# Designing a minibinder for UPF0738 protein AMD01_00695

The target is UPF0738 protein AMD01_00695 from Bacillaceae.

Target sequence: MQKRIEVKKSHSDQDTVYLTSELFDGEITQASATGQMITDSDHVSFIYLVDINDQFTYVSLTKEVWPHLKEVLTHNKNVKLTINDTEIELPGVKEELSYLVENIEGNANYGDDMVNEVERVFLDKEEQ

Starting binder sequence: MSKIKEVRVDEVGVDILVTIEREDGSRRRIPFRAGPLREKAKKLVDKFMELIKKAIEEGDKELQQKLLEEFMRGVEELKEEHRRLRQ

Computed backbone of the complex, before any changes:
């Protein structure tokens, strides 16, 4: 079964964006970042793909953390994710998020909500 | 390379993720991030899934490799077409 956990909490310092997920149900014996992201337009979120206990887990980066994700793009910050008590680095966020933002800009396939929010937060556009 | 154990397709919103797992546990992930070419990507993936399932069931390693190579050529063609559309 596909696991999905949401990230609604974040903070940052000069070098790093810190993401904190909701509790993962179960014990974490290993967790590793894949370096890959996709879009979840139905939930207006970005998914970072993580392997937890050898199973794919979709880490949903919800709109609440997008202002901090923007700092990854504008200030080249590192990203760390805490799941329960386990902290891992998330490589590749700048590259993947940049690609996704560019691909979503003006792309009606993603639907108005996703496009408008991405353009507002990441591209500083005002939508009517 | 070892035989392919499983190919999984996940659709998340309008994006498609193909995961290829081999018998040695290695995994390869090919994302298709929606754009003007989503329908072409879905056709490419559906054709691959239809053919690769049979090759996996039959244990036909050479066919698996041929099918994967054809699939990856299609992936590269879509990437190039997408790049042209963005310019």
């Amino acid at each position: 079964m596909q696991k999905r956990i949401e990230v609604k909490k974040s903070h940052s310092d000069q070098d790093t964006v810190y993401l904190t997920s909701e509790l993962f149900d179960g014990e974490i014996t290993q967790a590793s970042a894949t370096g890959q992201m996709i879009t979840d337009s139905d939930h207006v979120s970005f998914i970072y793909l993580v392997d937890i206990n050898d199973q794919f887990t979709y880490v949903s980066l919800t709109k609440e953390v997008w202002p901090h994700l923007k700092e990854v793009l504008t200030h080249n910050k590192n990203v760390k994710l805490t799941i329960n008590d386990t902290e891992i680095e998330l490589p590749g966020v700048k590259e993947e998020l940049s690609y996704l933002v560019e691909n979503i800009e003006g792309n009606a396939n993603y639907g108005d909500d996703m496009v408008n929010e991405v353009e507002r937060v990441f591209l500083d556009k005002e939508e009517q | 390379m070892s035989k392919i154990k499983e190919v999984r397709v996940d659709e998340v919103g309008v994006d498609i993720l193909v995961t290829i797992e081999r018998e040695d546990g290695s995994r390869r992930r090919i994302p298709f991030r929606a754009g003007p070419l989503r329908e072409k990507a879905k056709k490419l993936v559906d054709k691959f899934m239809e053919l690769i399932k049979k090759a996996i069931e039959e244990g036909d390693k050479e066919l698996q490799q041929k099918l994967l190579e054809e699939f990856m050529r299609g992936v590269e063609e879509l990437k190039e077409e997408h790049r042209r559309l963005r310019q």

All structures and all shifts in binding described here are computed predictions, unconfirmed by measurement.

## The binder loops near target N109 and Y110

What does P36D do in a loop of the starting binder? It brings a large predicted gain. The proline only grazes target N109, and the aspartate sits just as lightly against N107 and N109. Nearby, however, binder R33 settles against target I38, and backbone hydrogen bonds to target Y110 move from binder A34 to R33 and G35. Removing the rigid proline may let the loop fit better, even though binder D15 loses its bond to target Y110 and binder A34 its bond to target N103. This design becomes the reference, the best so far and the basis for further changes.

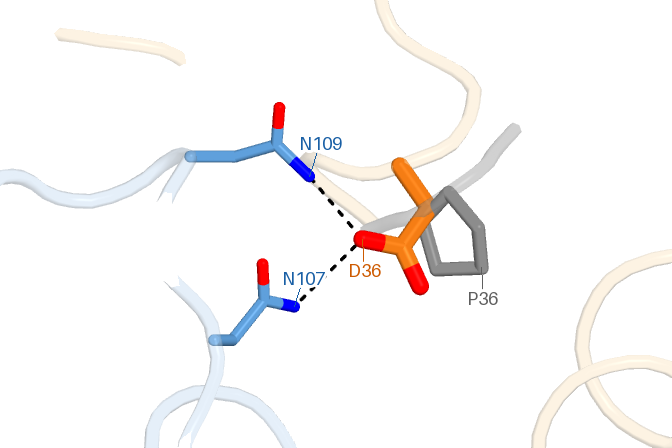
P36D beside target N107 and N109, with the old side chain in gray, the new one in orange and target residues in blue. Only one of the repeated predictions is pictured each time, with dashes for its possible hydrogen bonds; a bond that most other predictions lack is treated as absent in the text.

How does V14H fare in the loop between the binder's first two strands? Computed binding drops sharply. Valine rests against the ring of target Y110, whereas histidine finds no lasting partner. The binder also shifts, separating its D10 from target Q2 and breaking the salt bridge from its R27 to target D51. A polar ring seems a poor substitute for the nonpolar contact, and V14 stays.

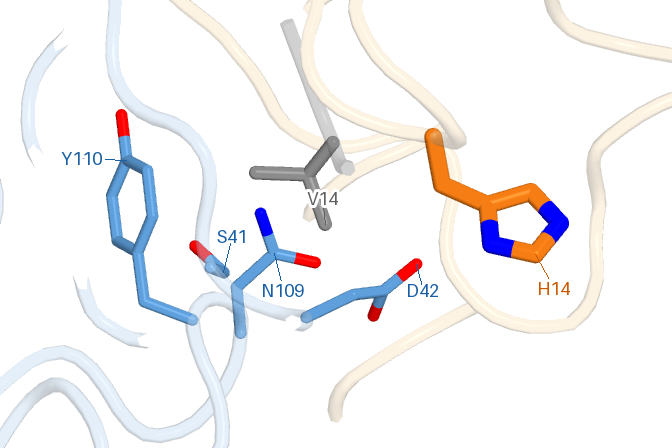
V14H with target S41, D42, N109 and Y110.

What happens with R33M, in the same binder loop as D36? The calculation strongly disfavors it. In the reference, the arginine forms a salt bridge with target E96, hydrogen-bonds to the backbone of M37 and lies against I38, Y99 and L100. Methionine is long and flexible but lacks the charged, hydrogen-bonding tip. The variant cannot be placed on the target with confidence, so its contacts are unknown, though the result suggests that the tip helps anchor the loop.

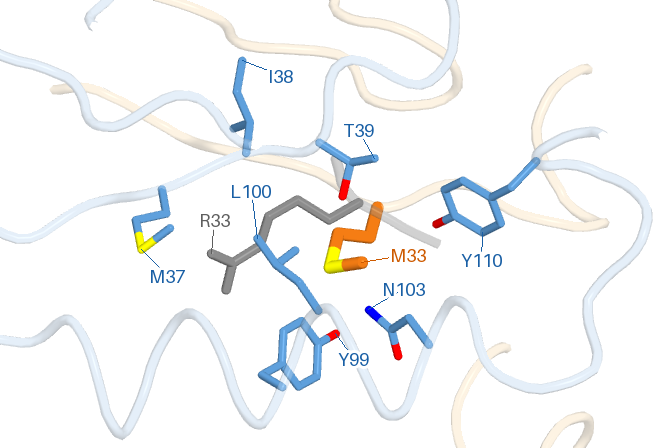
R33M laid onto the reference pose, among target M37, I38, Y99, L100 and N103.

How does the binder respond to R29E, a charge reversal on its third strand? The predicted loss is large. Binder R29 pairs with target D51, leans on F56 and uses its backbone to hydrogen-bond to target Q36. With glutamate, the model yields no reliable arrangement of the complex. Repulsion from target D51 is a plausible cause, but this design cannot separate the effect of adding an acid from that of removing the arginine.

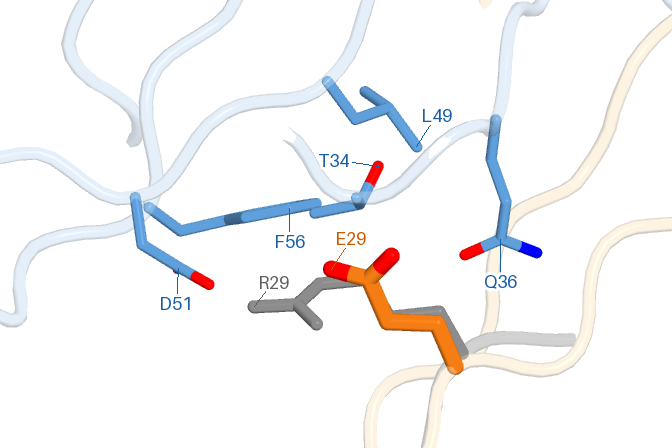
R29E superimposed on the reference pose, near target Q36, L49, D51 and F56.

## The binder strands beside target Y58 and F56

What follows from D10S on the binder's first strand? Computed binding goes down steeply. The aspartate lies against target Q2 and Y58 and hydrogen-bonds to both, while serine keeps only a faint contact with Y58. Serine can form hydrogen bonds too, but it probably lacks the reach to replace the carboxylate here. The reference keeps D10.

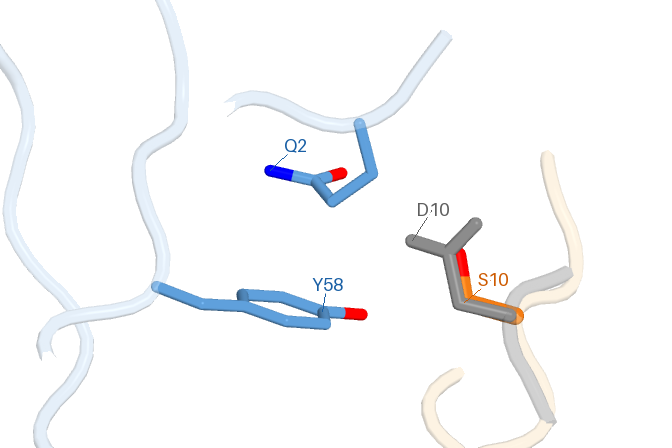
D10S next to target Q2 and Y58.

And what about R29A, which trims that arginine to a methyl group? This design is strongly favored by the calculation. Alanine retains the backbone hydrogen bond to target Q36 and the contact with F56, while giving up the salt bridge to D51. Elsewhere, binder R27 gains contact with target D54, and binder D10 lets go of target Q2.

The contacts do not fully explain so large a gain. Taken with R29E, the result suggests that this position needs no positive charge and suits a small neutral group, but tolerates an acid poorly. The reference now carries P36D+R29A.

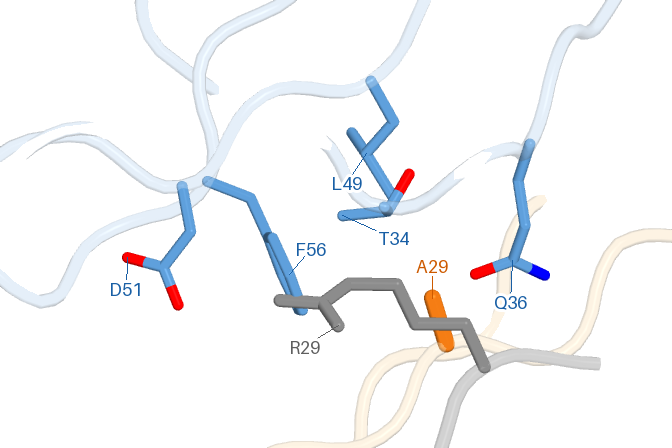
R29A with target T34, Q36, L49, D51 and F56.

## Target N107, the acidic patch and the surface around I38

Where does D36L leave the binder? It gives a predicted loss. Leucine makes fuller contact with target N107 than the aspartate does, the light touch on N109 disappears, and binder D15 regains its hydrogen bond to target Y110. The target's asparagines offer polar amides, which may suit aspartate better than a hydrocarbon side chain, so D36 is retained.

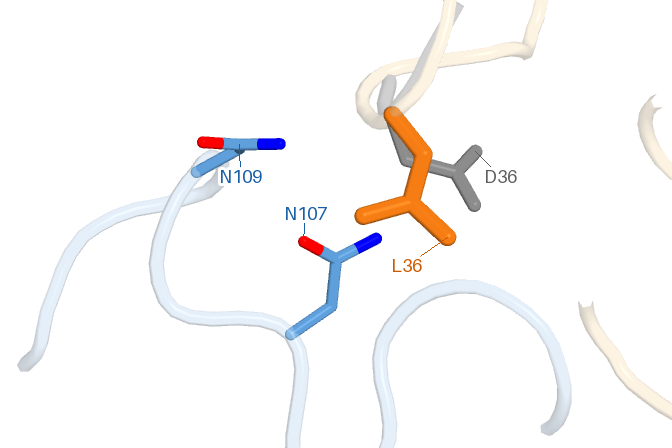
D36L beside target N107 and N109.

What is the effect of R27F on the binder's third strand? Predicted binding falls a long way. The arginine forms salt bridges with target D51 and D54, hydrogen-bonds to the D54 backbone and lies along D54 and F56. Phenylalanine still touches D54 and F56 but makes none of the polar interactions. Farther off, binder R86 loses its contact with target Y99 and its salt bridge to E102. This acidic patch appears to need a charged partner as well as surface coverage.

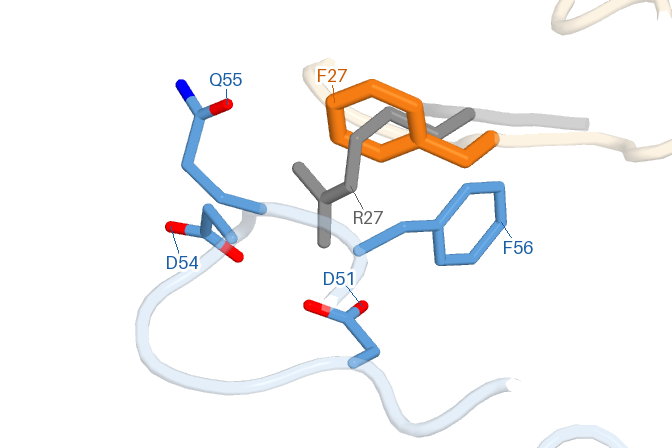
R27F against target D51, D54, Q55 and F56.

How does V12K affect the binder's first strand? Computed binding goes down. Valine nestles among target I38, D40 and Y58. Lysine keeps these neighbors and reaches I47, but it also brings its positive charge close to target R4. That repulsion may outweigh the additions elsewhere, which include hydrogen bonds from binder D15 to target Y110 and from binder D36 to target N107.

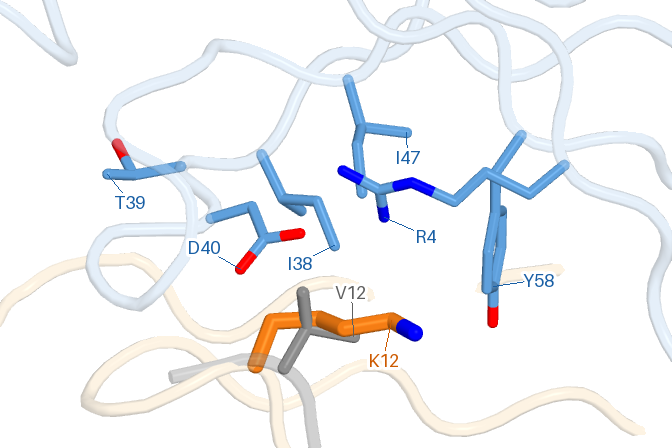
V12K among target R4, I38, D40, I47 and Y58.

What does an uncharged ring do at the same site, in V12Y? The result is a large predicted loss. Tyrosine keeps the valine's contacts, extends to target I47 and adds backbone hydrogen bonding with target S41, while binder R86 parts from target Y99. The contacts alone do not account for the size of the loss. Since lysine and tyrosine are both larger than valine, the site may simply fit a compact side chain best, and V12 remains.

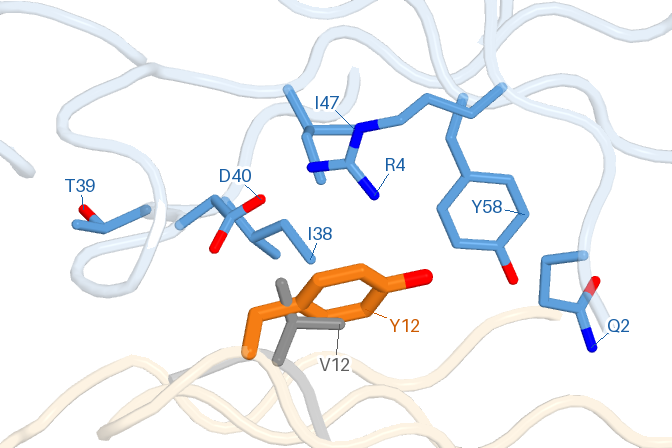
V12Y surrounded by target Q2, R4, I38, D40, I47 and Y58.

Back at the acidic patch, how does R27V compare with the reference? The calculation disfavors it. Valine touches only target F56, leaving D51 and D54 without the arginine's salt bridges or its hydrogen bond. This again points to the value of a long, positive side chain. The loss is milder than with phenylalanine, so keeping more of the arginine's contact surface does not guarantee a better prediction.

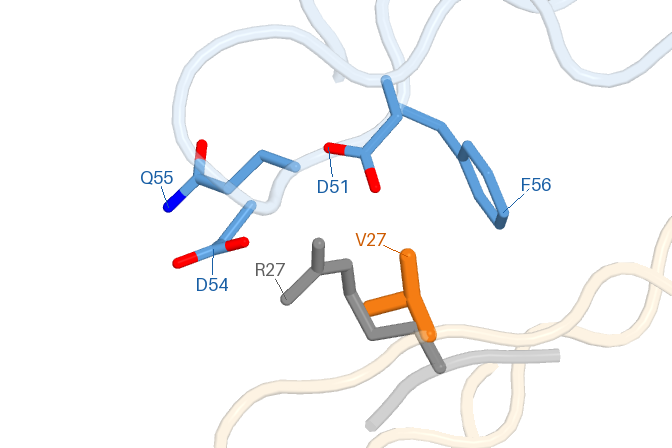
R27V near target D51, D54, Q55 and F56.

What comes of R33W in the binder loop? Computed binding declines heavily. Tryptophan preserves the hydrogen bond to the backbone of target M37 and still lies against Y99 and L100. It loses the E96 salt bridge, the I38 contact and the bonds from its own backbone to target N103 and Y110. Binder D10 also separates from target Y58, and binder A29 loses its bond to target Q36. Despite some new contacts from binder D15 and P31, the bulky ring seems to disturb the fit well beyond its own site.

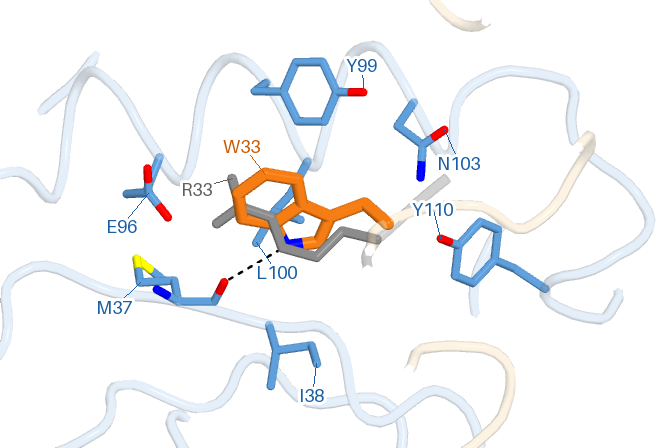
R33W with target M37, I38, E96, Y99, L100, N103 and Y110.

## The target's helical side and the patch at D51

What difference does a methyl group make in G35A? Computed binding goes up. Glycine meets target Y110 through a backbone hydrogen bond, whereas alanine fits against both N109 and Y110. Next door, binder D36 now hydrogen-bonds to target N107 and N109. The methyl probably fills a small space and steadies the loop where the aspartate can reach the amides. The change is carried forward, making P36D+R29A+G35A the reference.

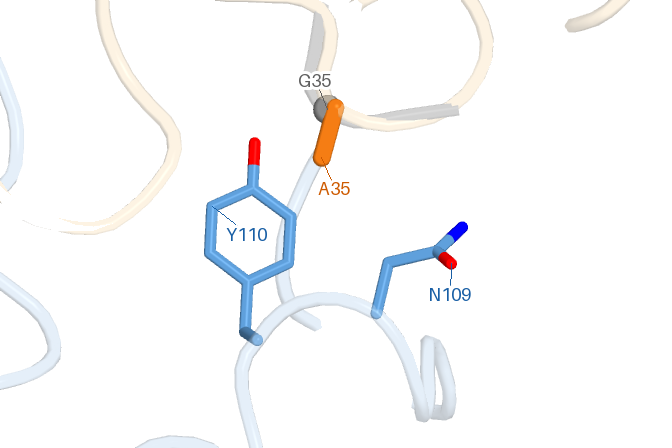
G35A beside target N109 and Y110.

How does this reference take the shorter, neutral side chain of R33N? It shows a predicted loss. Asparagine reproduces much of what arginine does, bonding to the target M37 backbone, touching I38, Y99 and L100, and keeping the backbone bonds to N103 and Y110. The missing piece is the salt bridge with target E96, which suggests that the charge itself contributes. Preserving the rest may be why asparagine costs less than methionine or tryptophan, although those are compared with earlier references.

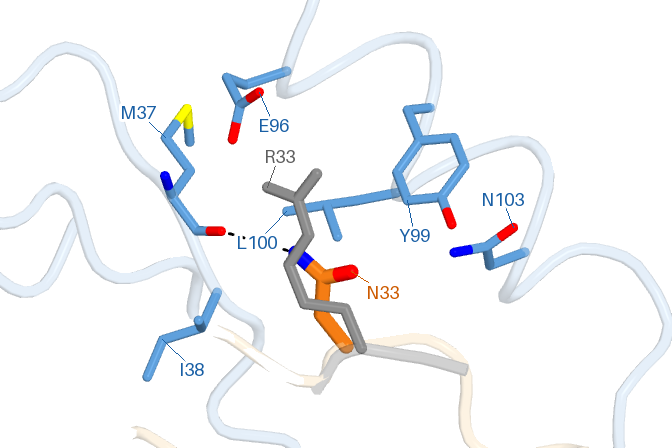
R33N among target M37, I38, E96, Y99, L100 and N103.

What does the calculation make of R27Y? Predicted binding decreases. Tyrosine lies against target D51, D54 and F56, and it hydrogen-bonds to D51. That bond may explain why the loss is smaller than for phenylalanine. Still, a neutral hydroxyl replaces neither the salt bridges nor the bond to the D54 backbone, and the binder keeps R27.

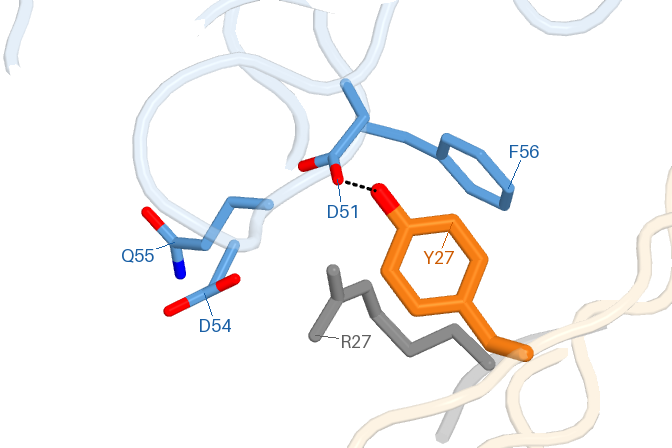
R27Y alongside target D51, D54, Q55 and F56.

## The binder's second strand and the loop leading into it

What happens when L17V shortens a side chain on the second strand? Computed binding stays about level. Leucine touches target L49 and Y58, while valine meets I38 instead, and binder R86 loses some contact with target E102. One nonpolar contact apparently stands in for another. With no clear advantage to the change, the reference retains L17.

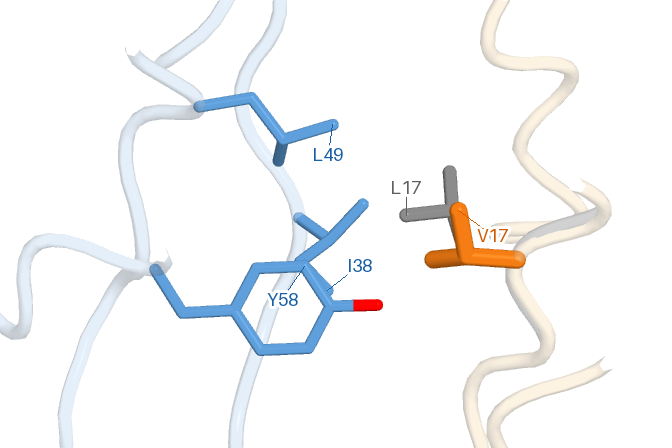
L17V with target I38, L49 and Y58.

How does the binder fare with V14M? The calculation finds little difference. Methionine rests on target Y110 as valine does, although binder D15 loses a hydrogen bond to target T39. Set beside V14H, this suggests that keeping a nonpolar contact with the tyrosine matters more than the length of the side chain. The reference is unchanged.

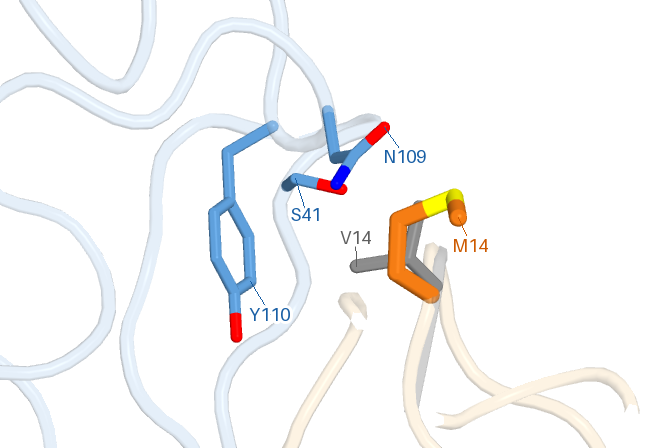
V14M near target S41, N109 and Y110.

What does G13N do in the same loop? It produces a large predicted loss. Glycine only skims target D40, S41 and D42, whereas asparagine presses against S41 and D42 and hydrogen-bonds to both. These added contacts do not explain the outcome. One possibility is that the turn relies on backbone angles or a close approach that glycine accommodates most easily.

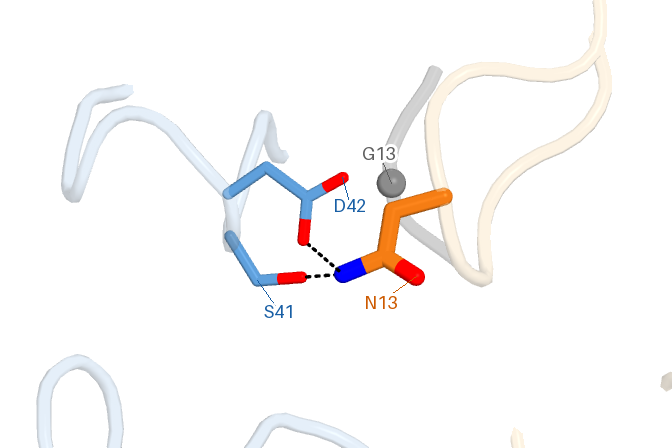
G13N next to target S41 and D42.

## The whole interface

The best design in the series is P36D+R29A+G35A, with a large predicted gain over the start and a confidently modelled interface.

Its sequence: MSKIKEVRVDEVGVDILVTIEREDGSRRAIPFRAADLREKAKKLVDKFMELIKKAIEEGDKELQQKLLEEFMRGVEELKEEHRRLRQ

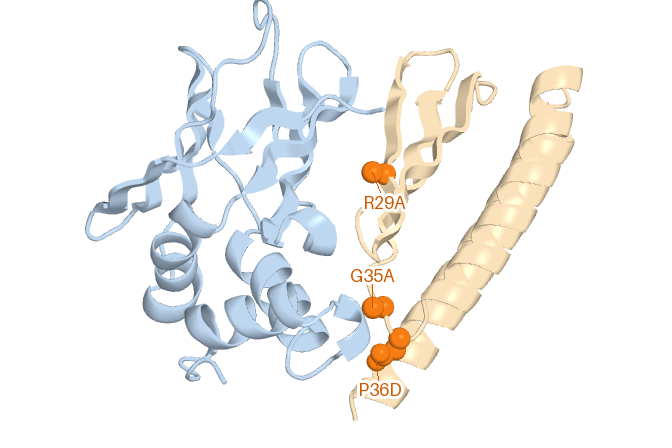
The whole final complex, with the target in pale blue, the binder in pale orange and the side chains changed by P36D+R29A+G35A as orange spheres.

The predictions favor a binder with arginine at positions 27 and 33. Binder R27 pairs with target D51 and D54 while lying on F56. Binder R33 combines a salt bridge to target E96 with a hydrogen bond to the M37 backbone and contact with I38, Y99 and L100. Every replacement tried at either position lowers computed binding.

Around these arginines, the calculation prefers small side chains on the binder: valine at 12, glycine at 13, and alanine at 29 and 35. It favors aspartate at 10, within hydrogen-bonding reach of target Y58, and at 36, facing target N107 and N109. Binder positions 14 and 17 allow some choice among nonpolar residues, with valine or methionine at 14 and leucine or valine at 17.

The predictions argue against an acid at binder position 29 near target D51, a positive charge at 12 near target R4, and aromatic rings at 12, 14, 27 or 33. They also disfavor serine at 10 and proline or leucine at 36. Extra contact alone is a poor guide on this target, since both V12Y and G13N add hydrogen bonds yet bring large predicted losses.